The target is a STAS domain-containing protein from Nocardioides.

Target sequence: MELVDNDGAIELTGRLDGRSSAEVREALYDHIERHPDEDVRVDVTHVESIDVTALNLLAAAALKVRRAGGQVVLVGCSPALRRVVAYRGWRRLFRLERAASE

Starting nanobody (VHH), numbered sequentially along the chain: QVQLVESGGGLVQAGGSLRLSCAASGITLNLFIVGWYRQAPGKERELVAGIDTSKGETYYADSVKGRFTISRDNAKNTVYLQMNSLKPEDTAVYYCAAFPKDNIMAEYWGQGTQVTVSS

In silico complex, binder last:
Amino acid sequence: MELVDNDGAIELTGRLDGRSSAEVREALYDHIERHPDEDVRVDVTHVESIDVTALNLLAAAALKVRRAGGQVVLVGCSPALRRVVAYRGWRRLFRLERAASE
Amino acid sequence: QVQLVESGGGLVQAGGSLRLSCAASGITLNLFIVGWYRQAPGKERELVAGIDTSKGETYYADSVKGRFTISRDNAKNTVYLQMNSLKPEDTAVYYCAAFPKDNIMAEYWGQGTQVTVSS
């Protein structure tokens, strides 16, 4: 799993599991501290797999962002990820956007 | 080969009940997040109910809460949807879907079973 933190967006590539999701969580929390009340964009277009542990960590981070006055924006979600987000009732917790055209 | 086979659909009068079954082969459903989805003609497929097999946690859409119950039988590798107090608005093709817990971006779908609720 690779993480690139651009000012205003976090880009993820590869496989998200428990250890790599802890790195993502820390990046999100650091971003919130630097940019309170702002939306946090997380680009998952190039993510190959996410386990349940990783998804739960993302949801916990998204709740913290919401309490700080922003919202996590998931960019480039696969159809399966969209359905699991709906299954958990997290439609108000995440905002889903299409990946930009390359 | 992974297969999910839905059964139990049919025609029923409003106020009636049906129980849908989703029987799996080629996978063990207790390692999956499992959901029931439905699609009415001209509408998008929507989540109806789901179950997290590791914690037993369930989810229901607001439109079915209190009327539908999702459950599982691990010995039969089957997930059920008990549908009570059916309404014409519940008319749709019902699909079973399974998402592996180690990669929820993968998905397996059944072919669907028709449920028709007459007034």
């Amino acid at each position: 799993m690779e993480l690139v933190d651009n000012d205003g967006a976090i880009e993820l590539t590869g496989r998200l599991d428990g250890r790599s999701s802890a790195e993502v969580r820390e990046a999100l929390y650091d971003h919130i501290e630097r940019h309170p009340d702002e939306d946090v964009r997380v680009d998952v277009t190039h993510v190959e797999s996410i386990d349940v542990t990783a998804l739960n960590l993302l949801a916990a981070a998204a709740l913290k962002v919401r309490r700080a006055g922003g919202q996590v924006v998931l960019v480039g979600c696969s159809p399966a990820l969209r359905r699991v987000v709906a299954y958990r009732g997290w439609r108000r917790l995440f905002r889903l956007e299409r990946a930009a055209s390359e | 080969q992974v297969q999910l086979v839905e059964s139990g659909g049919g025609l029923v009068q409003a106020g009636g009940s049906l129980r849908l079954s989703c029987a799996a082969s080629g996978i063990t459903l207790n390692l999956f997040i499992v959901g029931w989805y439905r699609q009415a003609p001209g509408k998008e497929r929507e989540l109806v109910a789901g179950i997290d097999t590791s914690k037993g946690e369930t989810y229901y859409a607001d439109s079915v809460k209190g009327r539908f119950t999702i459950s599982r039988d691990n010995a039969k590798n089957t997930v059920y949807l008990q549908m009570n107090s059916l309404k014409p608005e519940d008319t749709a093709v019902y699909y079973c879907a399974a998402f592996p817990k180690d990669n929820i971006m993968a998905e397996y779908w059944g072919q669907g079973t028709q449920v028709t609720v007459s007034s």

All structures and effects on binding are computed rather than measured, each verdict reflecting how a structure prediction model judges the interface.

The first candidate, G50->I/D52->E in CDR2, has a weaker modelled interaction than the starting design, which serves as the parent until a candidate betters it. In the parent, binder G50 only grazes target Y87, while binder D52 hydrogen-bonds to Y87 through its backbone and forms a salt bridge with target R88. The candidate has no reliable predicted placement. Isoleucine may crowd the tyrosine, or the longer glutamate may misplace the charge, but the two effects cannot be separated. Neither replacement is kept.

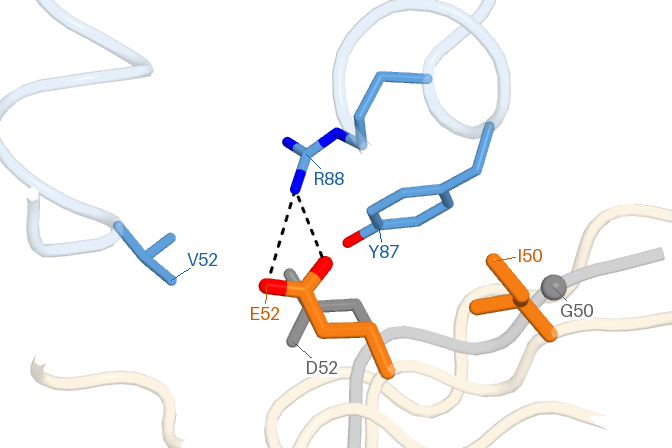
D52->E and G50->I near target V52, Y87 and R88, with old side chains in gray, new ones in orange and target residues in blue. Each close-up shows one of several predicted models, with close polar atoms joined by dashes; the text follows the consensus of the predictions, so the two can differ.

With E57->D, also in CDR2, the modelled interface is essentially unchanged. Either acid makes only glancing contact with target Y87, so shortening the side chain probably costs little. The backbone hydrogen bond from binder I51 to Y87 disappears without evident penalty. The parent stays as it is.

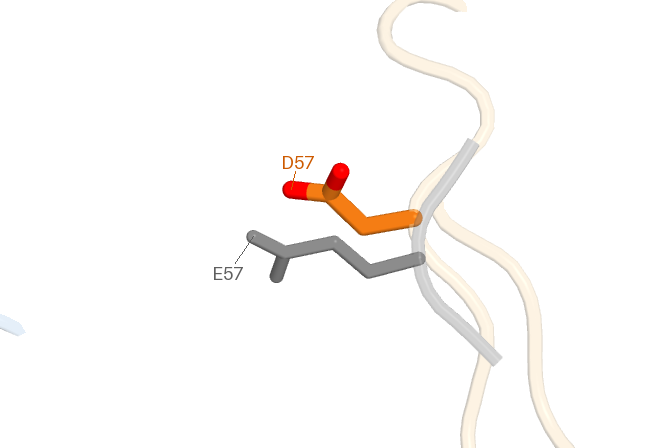
E57->D, with no target residue near enough to be drawn.

Y59->M/N103->H is much less likely to bind, by the model. In the parent, Y59 of CDR2 lies against target Y87 and R88, and N103 of CDR3 rests on target S49 while hydrogen-bonding to the backbone of target I50. The model cannot settle on a complex for the candidate, which is discarded. Methionine gives up a flat aromatic face and histidine alters hydrogen-bond geometry; either could be responsible.

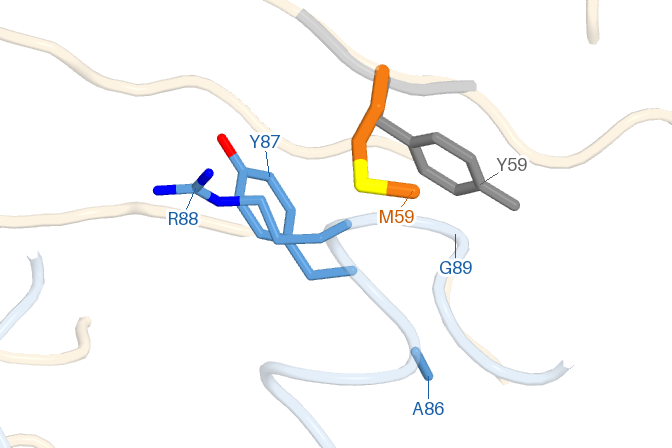
Y59->M laid onto the parent's pose, beside target A86, Y87, R88 and G89.

For D52->R/K101->R/I104->K/A106->Y, the modelled interface deteriorates sharply. The parent's CDR3 pairs backbone to backbone with the target, K101 with target V52 and I104 with target I50. Binder I104 also sits against target I50, L55 and V84, whereas binder A106 just brushes target A80. No dependable pose remains. A lysine in that nonpolar patch and an arginine at binder position 52, facing target R88, are both plausible causes, though neither is tested alone. The parent is retained.

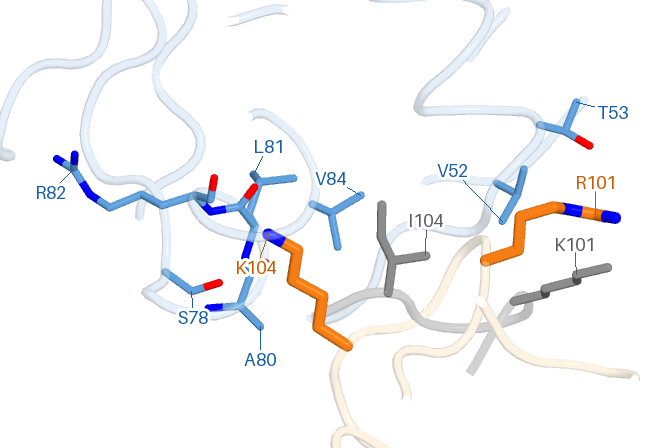
I104->K and K101->R superposed on the parent's pose, with target V52, T53, S78, A80, L81, R82 and V84.

The CDR3 replacement D102->S leaves the predicted likelihood of binding about where it was. Aspartate and serine alike scarcely reach target I50 and D51. Removing a negative charge near D51 thus brings no clear benefit, and the serine is not carried forward.

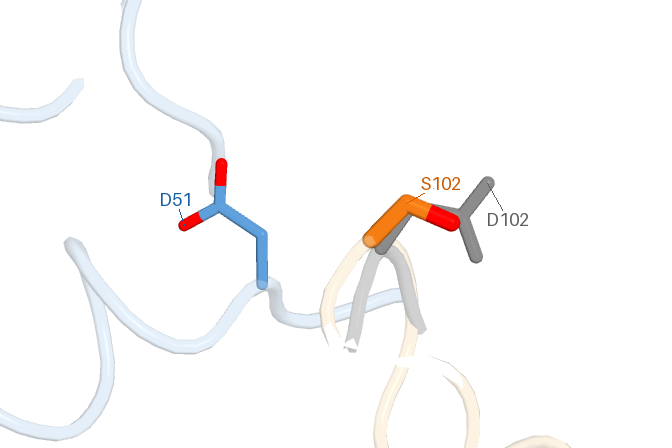
D102->S next to target D51.

M105->W makes the modelled interaction far weaker. In the parent, this CDR3 methionine lies along the target loop formed by V47, E48, S49 and I50; with tryptophan, the binder can no longer be placed with confidence. Since this is the only change, the position is evidently sensitive, probably because a rigid double ring does not fit where a slender, flexible chain does. Methionine stays.

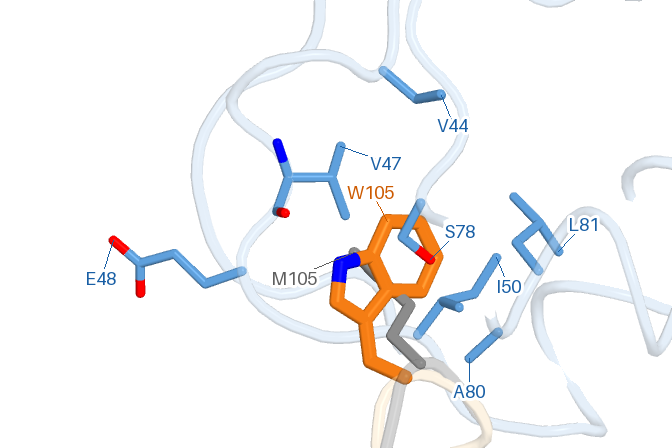
M105->W among target V44, V47, E48, I50, S78, A80 and L81.

The candidate I33->Y/G50->I/I104->M/M105->Q is, by the model, far less likely to bind. Two replacements add bulk beside target Y87, which the parent contacts with I33 of CDR1 and, marginally, with G50. The other two alter the CDR3 residues that cover the target's V47 to I50 loop, L55 and V84, with glutamine bringing a polar amide to a largely nonpolar surface. The prediction yields no trustworthy arrangement, and no single replacement can be blamed. All are dropped.

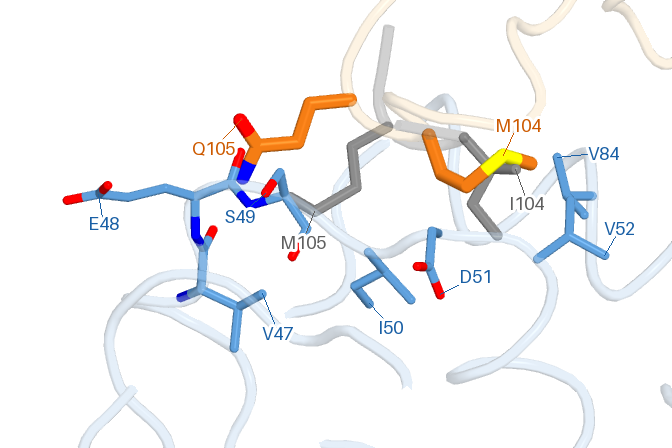
I104->M and M105->Q laid onto the parent's pose, with target V47 through V52 and V84.

With D102->R, the modelled interface improves, and this candidate becomes the parent. The aspartate only skirts target I50 and D51, while the arginine comes close to target R15, a pairing of like charges that would ordinarily be unfavorable. The contacts do not explain the gain. Because serine here makes little difference, loss of the acid alone is unlikely to account for it.

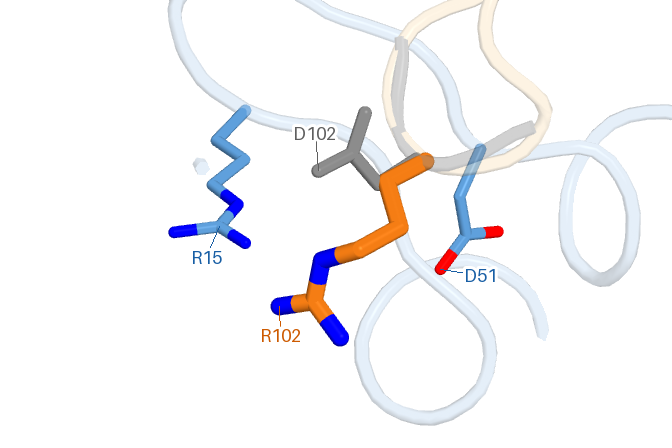
D102->R with target R15 and D51.

On the parent that now carries R102, D52->S greatly weakens the modelled interaction. Binder D52 retains its backbone hydrogen bond to target Y87 in this parent, although the salt bridge to target R88 is not evident. The serine variant has no well-defined pose and is set aside. Serine could in principle make the same backbone bond, so the aspartate side chain may matter for shaping CDR2 or for offsetting the nearby positive charge.

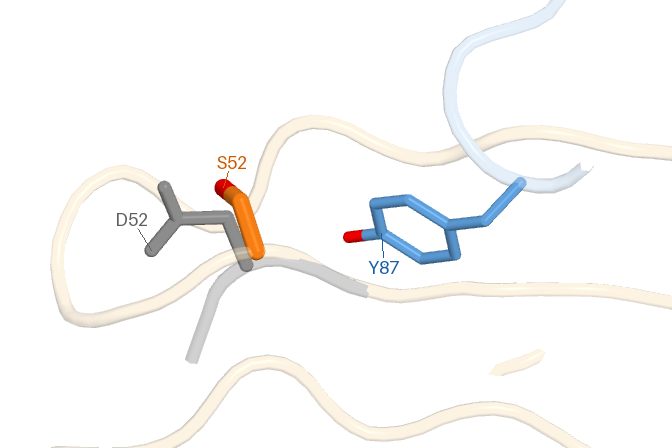
D52->S superposed on the parent's pose, beside target Y87.

I51->V/N103->Q causes a large deterioration of the modelled interface. Binder I51 in CDR2 makes a backbone hydrogen bond to target Y87, which the valine hardly touches. Binder Q103 keeps the asparagine's contacts with target S49 and the I50 backbone, and adds a hydrogen bond to the backbone of target E48. However, the pose shifts and binder Y59 loses contact with target R88. The extra bond apparently fails to make up for the rearrangement, which either replacement could cause. Neither is adopted.

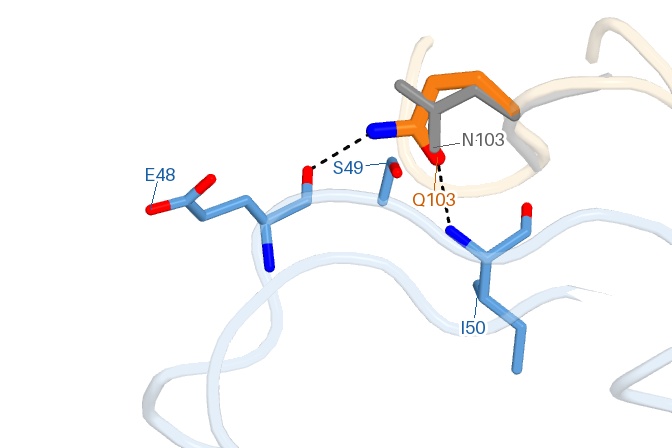
N103->Q alongside target E48, S49 and I50.

The model finds D52->E/F99->Y/I104->L/E107->D much less likely to bind. In the parent's CDR3, F99 covers target A80, R83 and V84, while E107 touches A80 and forms a salt bridge with R83. Binder D52 and I104 hydrogen-bond to target Y87 and I50, respectively. Each replacement is conservative, yet together they leave no credible complex. This suggests that side-chain length and shape matter at one or more of these sites, beyond chemical class. The parent stands.

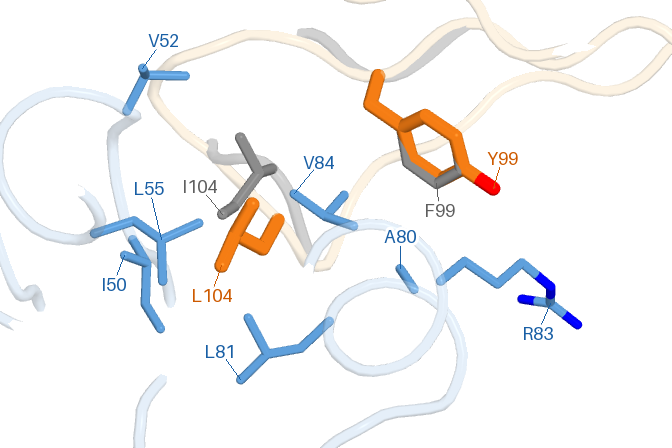
I104->L and F99->Y laid onto the parent's pose, with target I50, V52, L55, A80, L81, R83 and V84.

With F99->V/R102->G/M105->L/E107->D, all in CDR3, the modelled interaction gets far weaker. The changes affect the contacts of binder F99 and E107 with the target helix around R83, and those of binder M105 with target V47, S49 and I50; they also remove the arginine near target R15. The candidate's position on the target is uncertain. Valine and aspartate may fall short of the helix, and glycine may loosen the loop, but individual contributions are unresolved. None is kept.

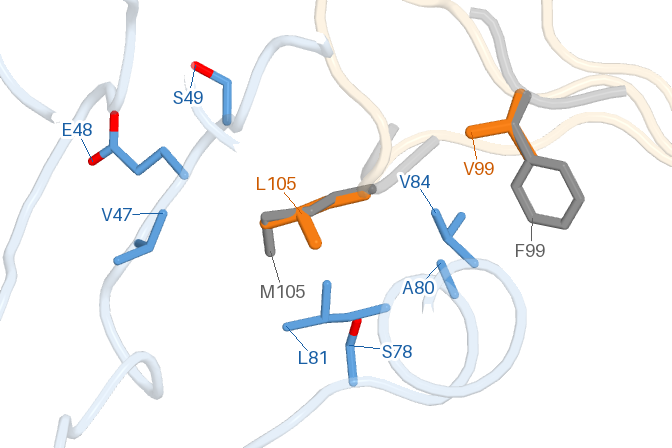
M105->L and F99->V with target V47, E48, S49, S78, A80, L81 and V84.

The modelled interface deteriorates severely with D52->S/F99->E. The parent's hydrogen bond to target Y87 and its aromatic contact with target A80, R83 and V84 give way to an unresolved pose. Glutamate could conceivably pair with R83, but is a poor match for the alanine and valine. Since D52->S is very damaging alone, this rejected candidate says little about binder position 99.

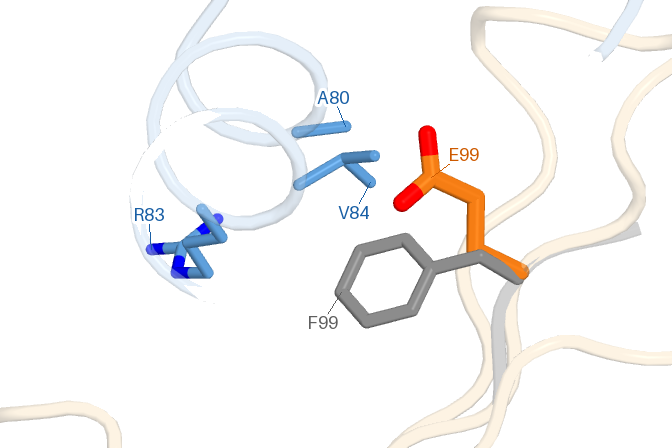
F99->E superposed on the parent's pose, facing target A80, R83 and V84.

G35->L/I51->W/I104->V/M105->L strengthens the modelled interaction, and all four replacements pass into the parent. In CDR1, L35 reaches target Y87, where glycine makes no lasting contact. Binder W51 only brushes Y87, giving up the backbone hydrogen bond. Binder V104 preserves the backbone pairing with target I50 and still meets target V84, though it covers less than isoleucine. Binder L105 keeps target V47, S49 and I50 and additionally reaches L81. Meanwhile, binder D52 regains its salt bridge with target R88 as Y59 loses contact with that arginine. Better nonpolar packing around Y87 and L81 is a reasonable explanation, but the credit belongs to the set.

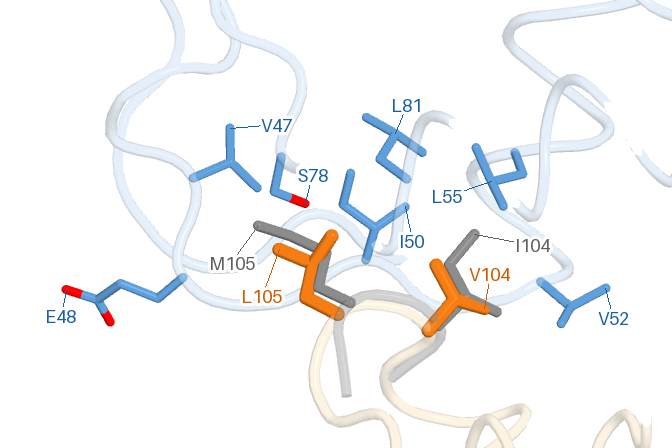
M105->L and I104->V among target V47, E48, I50, V52, L55, S78 and L81.

T53->S/K101->L is more likely to bind, by the model, and becomes the parent. Binder position 53 in CDR2 has no persistent target contact with either side chain. Binder L101, like the lysine, pairs with the backbone of target V52 and rests against that residue. An uncharged aliphatic group may suit the valine better, but the contacts there are unchanged and the two replacements are not separated. The gain comes despite the loss of contact between binder framework residue Y37 and target R83.

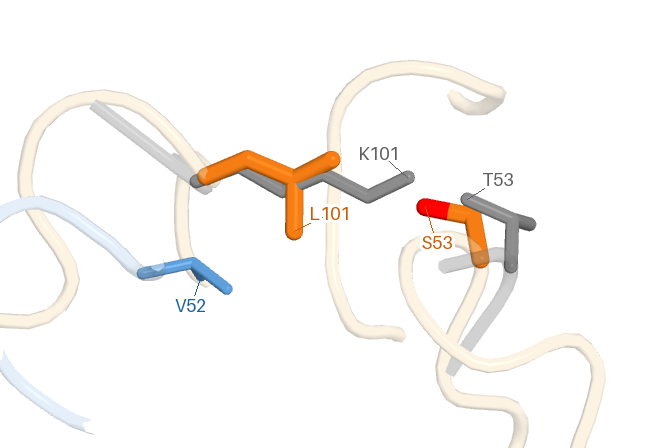
K101->L and T53->S, with target V52.

For L35->G/K55->S/F99->T/L101->K, the modelled interaction becomes much weaker. Binder G35 scarcely reaches target Y87, S55 in CDR2 loses the lysine's like-charge contact with target R88, and T99 no longer engages target A80, R83 or V84. Binder K101 keeps the contacts with target V52. New contacts appear, from binder Y37, W51 and V104 to target R83, Y87 and V52, respectively, but do not compensate. Loss of the phenyl ring probably contributes, although two earlier replacements are reversed at the same time. The parent is unchanged.

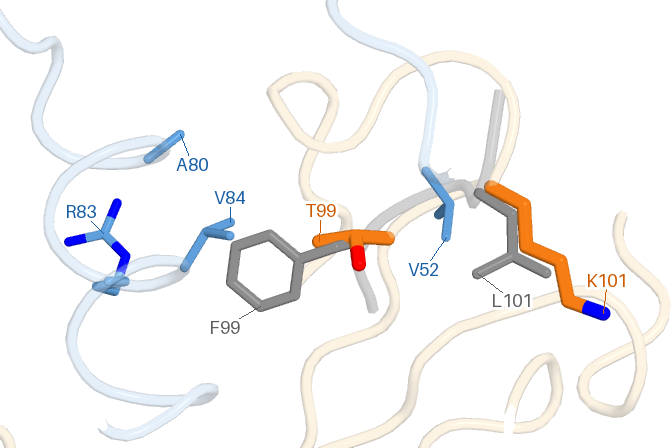
L101->K and F99->T with target V52, A80, R83 and V84.

With L29->F/I33->M in CDR1, the modelled interface deteriorates. Binder position 29 makes no stable contact before or after. Binder M33 keeps the isoleucine's contact with target Y87 and extends to V84, and binder S54 now meets target V52. These added contacts do not explain the decline, and the pair is not retained.

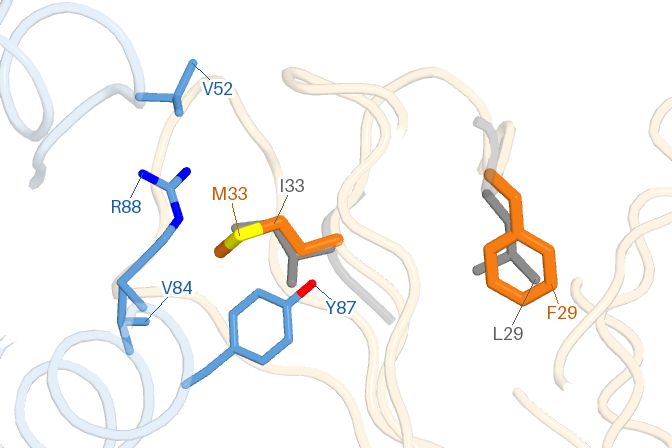
I33->M and L29->F with target V52, V84, Y87 and R88.

The best design overall carries G35->L/I51->W/T53->S/K101->L/D102->R/I104->V/M105->L. Its interface is confidently predicted, and by the model it is far more likely to bind than the starting nanobody.

Final sequence: QVQLVESGGGLVQAGGSLRLSCAASGITLNLFIVLWYRQAPGKERELVAGWDSSKGETYYADSVKGRFTISRDNAKNTVYLQMNSLKPEDTAVYYCAAFPLRNVLAEYWGQGTQVTVSS

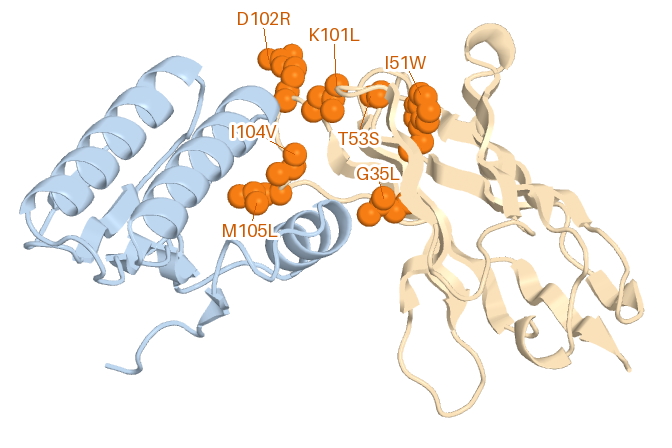
The whole final complex, with the target in pale blue, the binder in pale orange and side chains that differ from the start as orange spheres.

The predictions favor a binder that holds both the target segment from V47 to V52 and the helical surface from A80 to R88. Along the first, CDR3 positions 101 and 104 pair with the backbones of target V52 and I50, and binder N103 adds a hydrogen bond to the I50 backbone. Aliphatic side chains of modest size suit this region: in the final complex, binder L101 meets target V52, V104 meets target L55, and L105 lies against target V47, S49, I50 and L81. Arginine is preferred to aspartate at binder position 102, for reasons the contacts leave open.

On the helical surface, the favored arrangement places binder F99 over target A80, R83 and V84, with an acid, E107, paired to R83 and framework W109 alongside. Target Y87 is surrounded by the binder's nonpolar and aromatic I33, L35, L47 and Y59, while binder D52 supplies a negative charge to target R88.

The clearest things to avoid, according to the predictions, are serine at binder position 52 and tryptophan at 105, each strongly unfavorable alone. Every candidate that replaces binder G50, D52, Y59, F99, N103 or E107 fares worse, as do those with lysine at 104 or glutamine at 105, although apart from D52->S that evidence comes from combined replacements. Additional contacts do not by themselves signal a better modelled interface.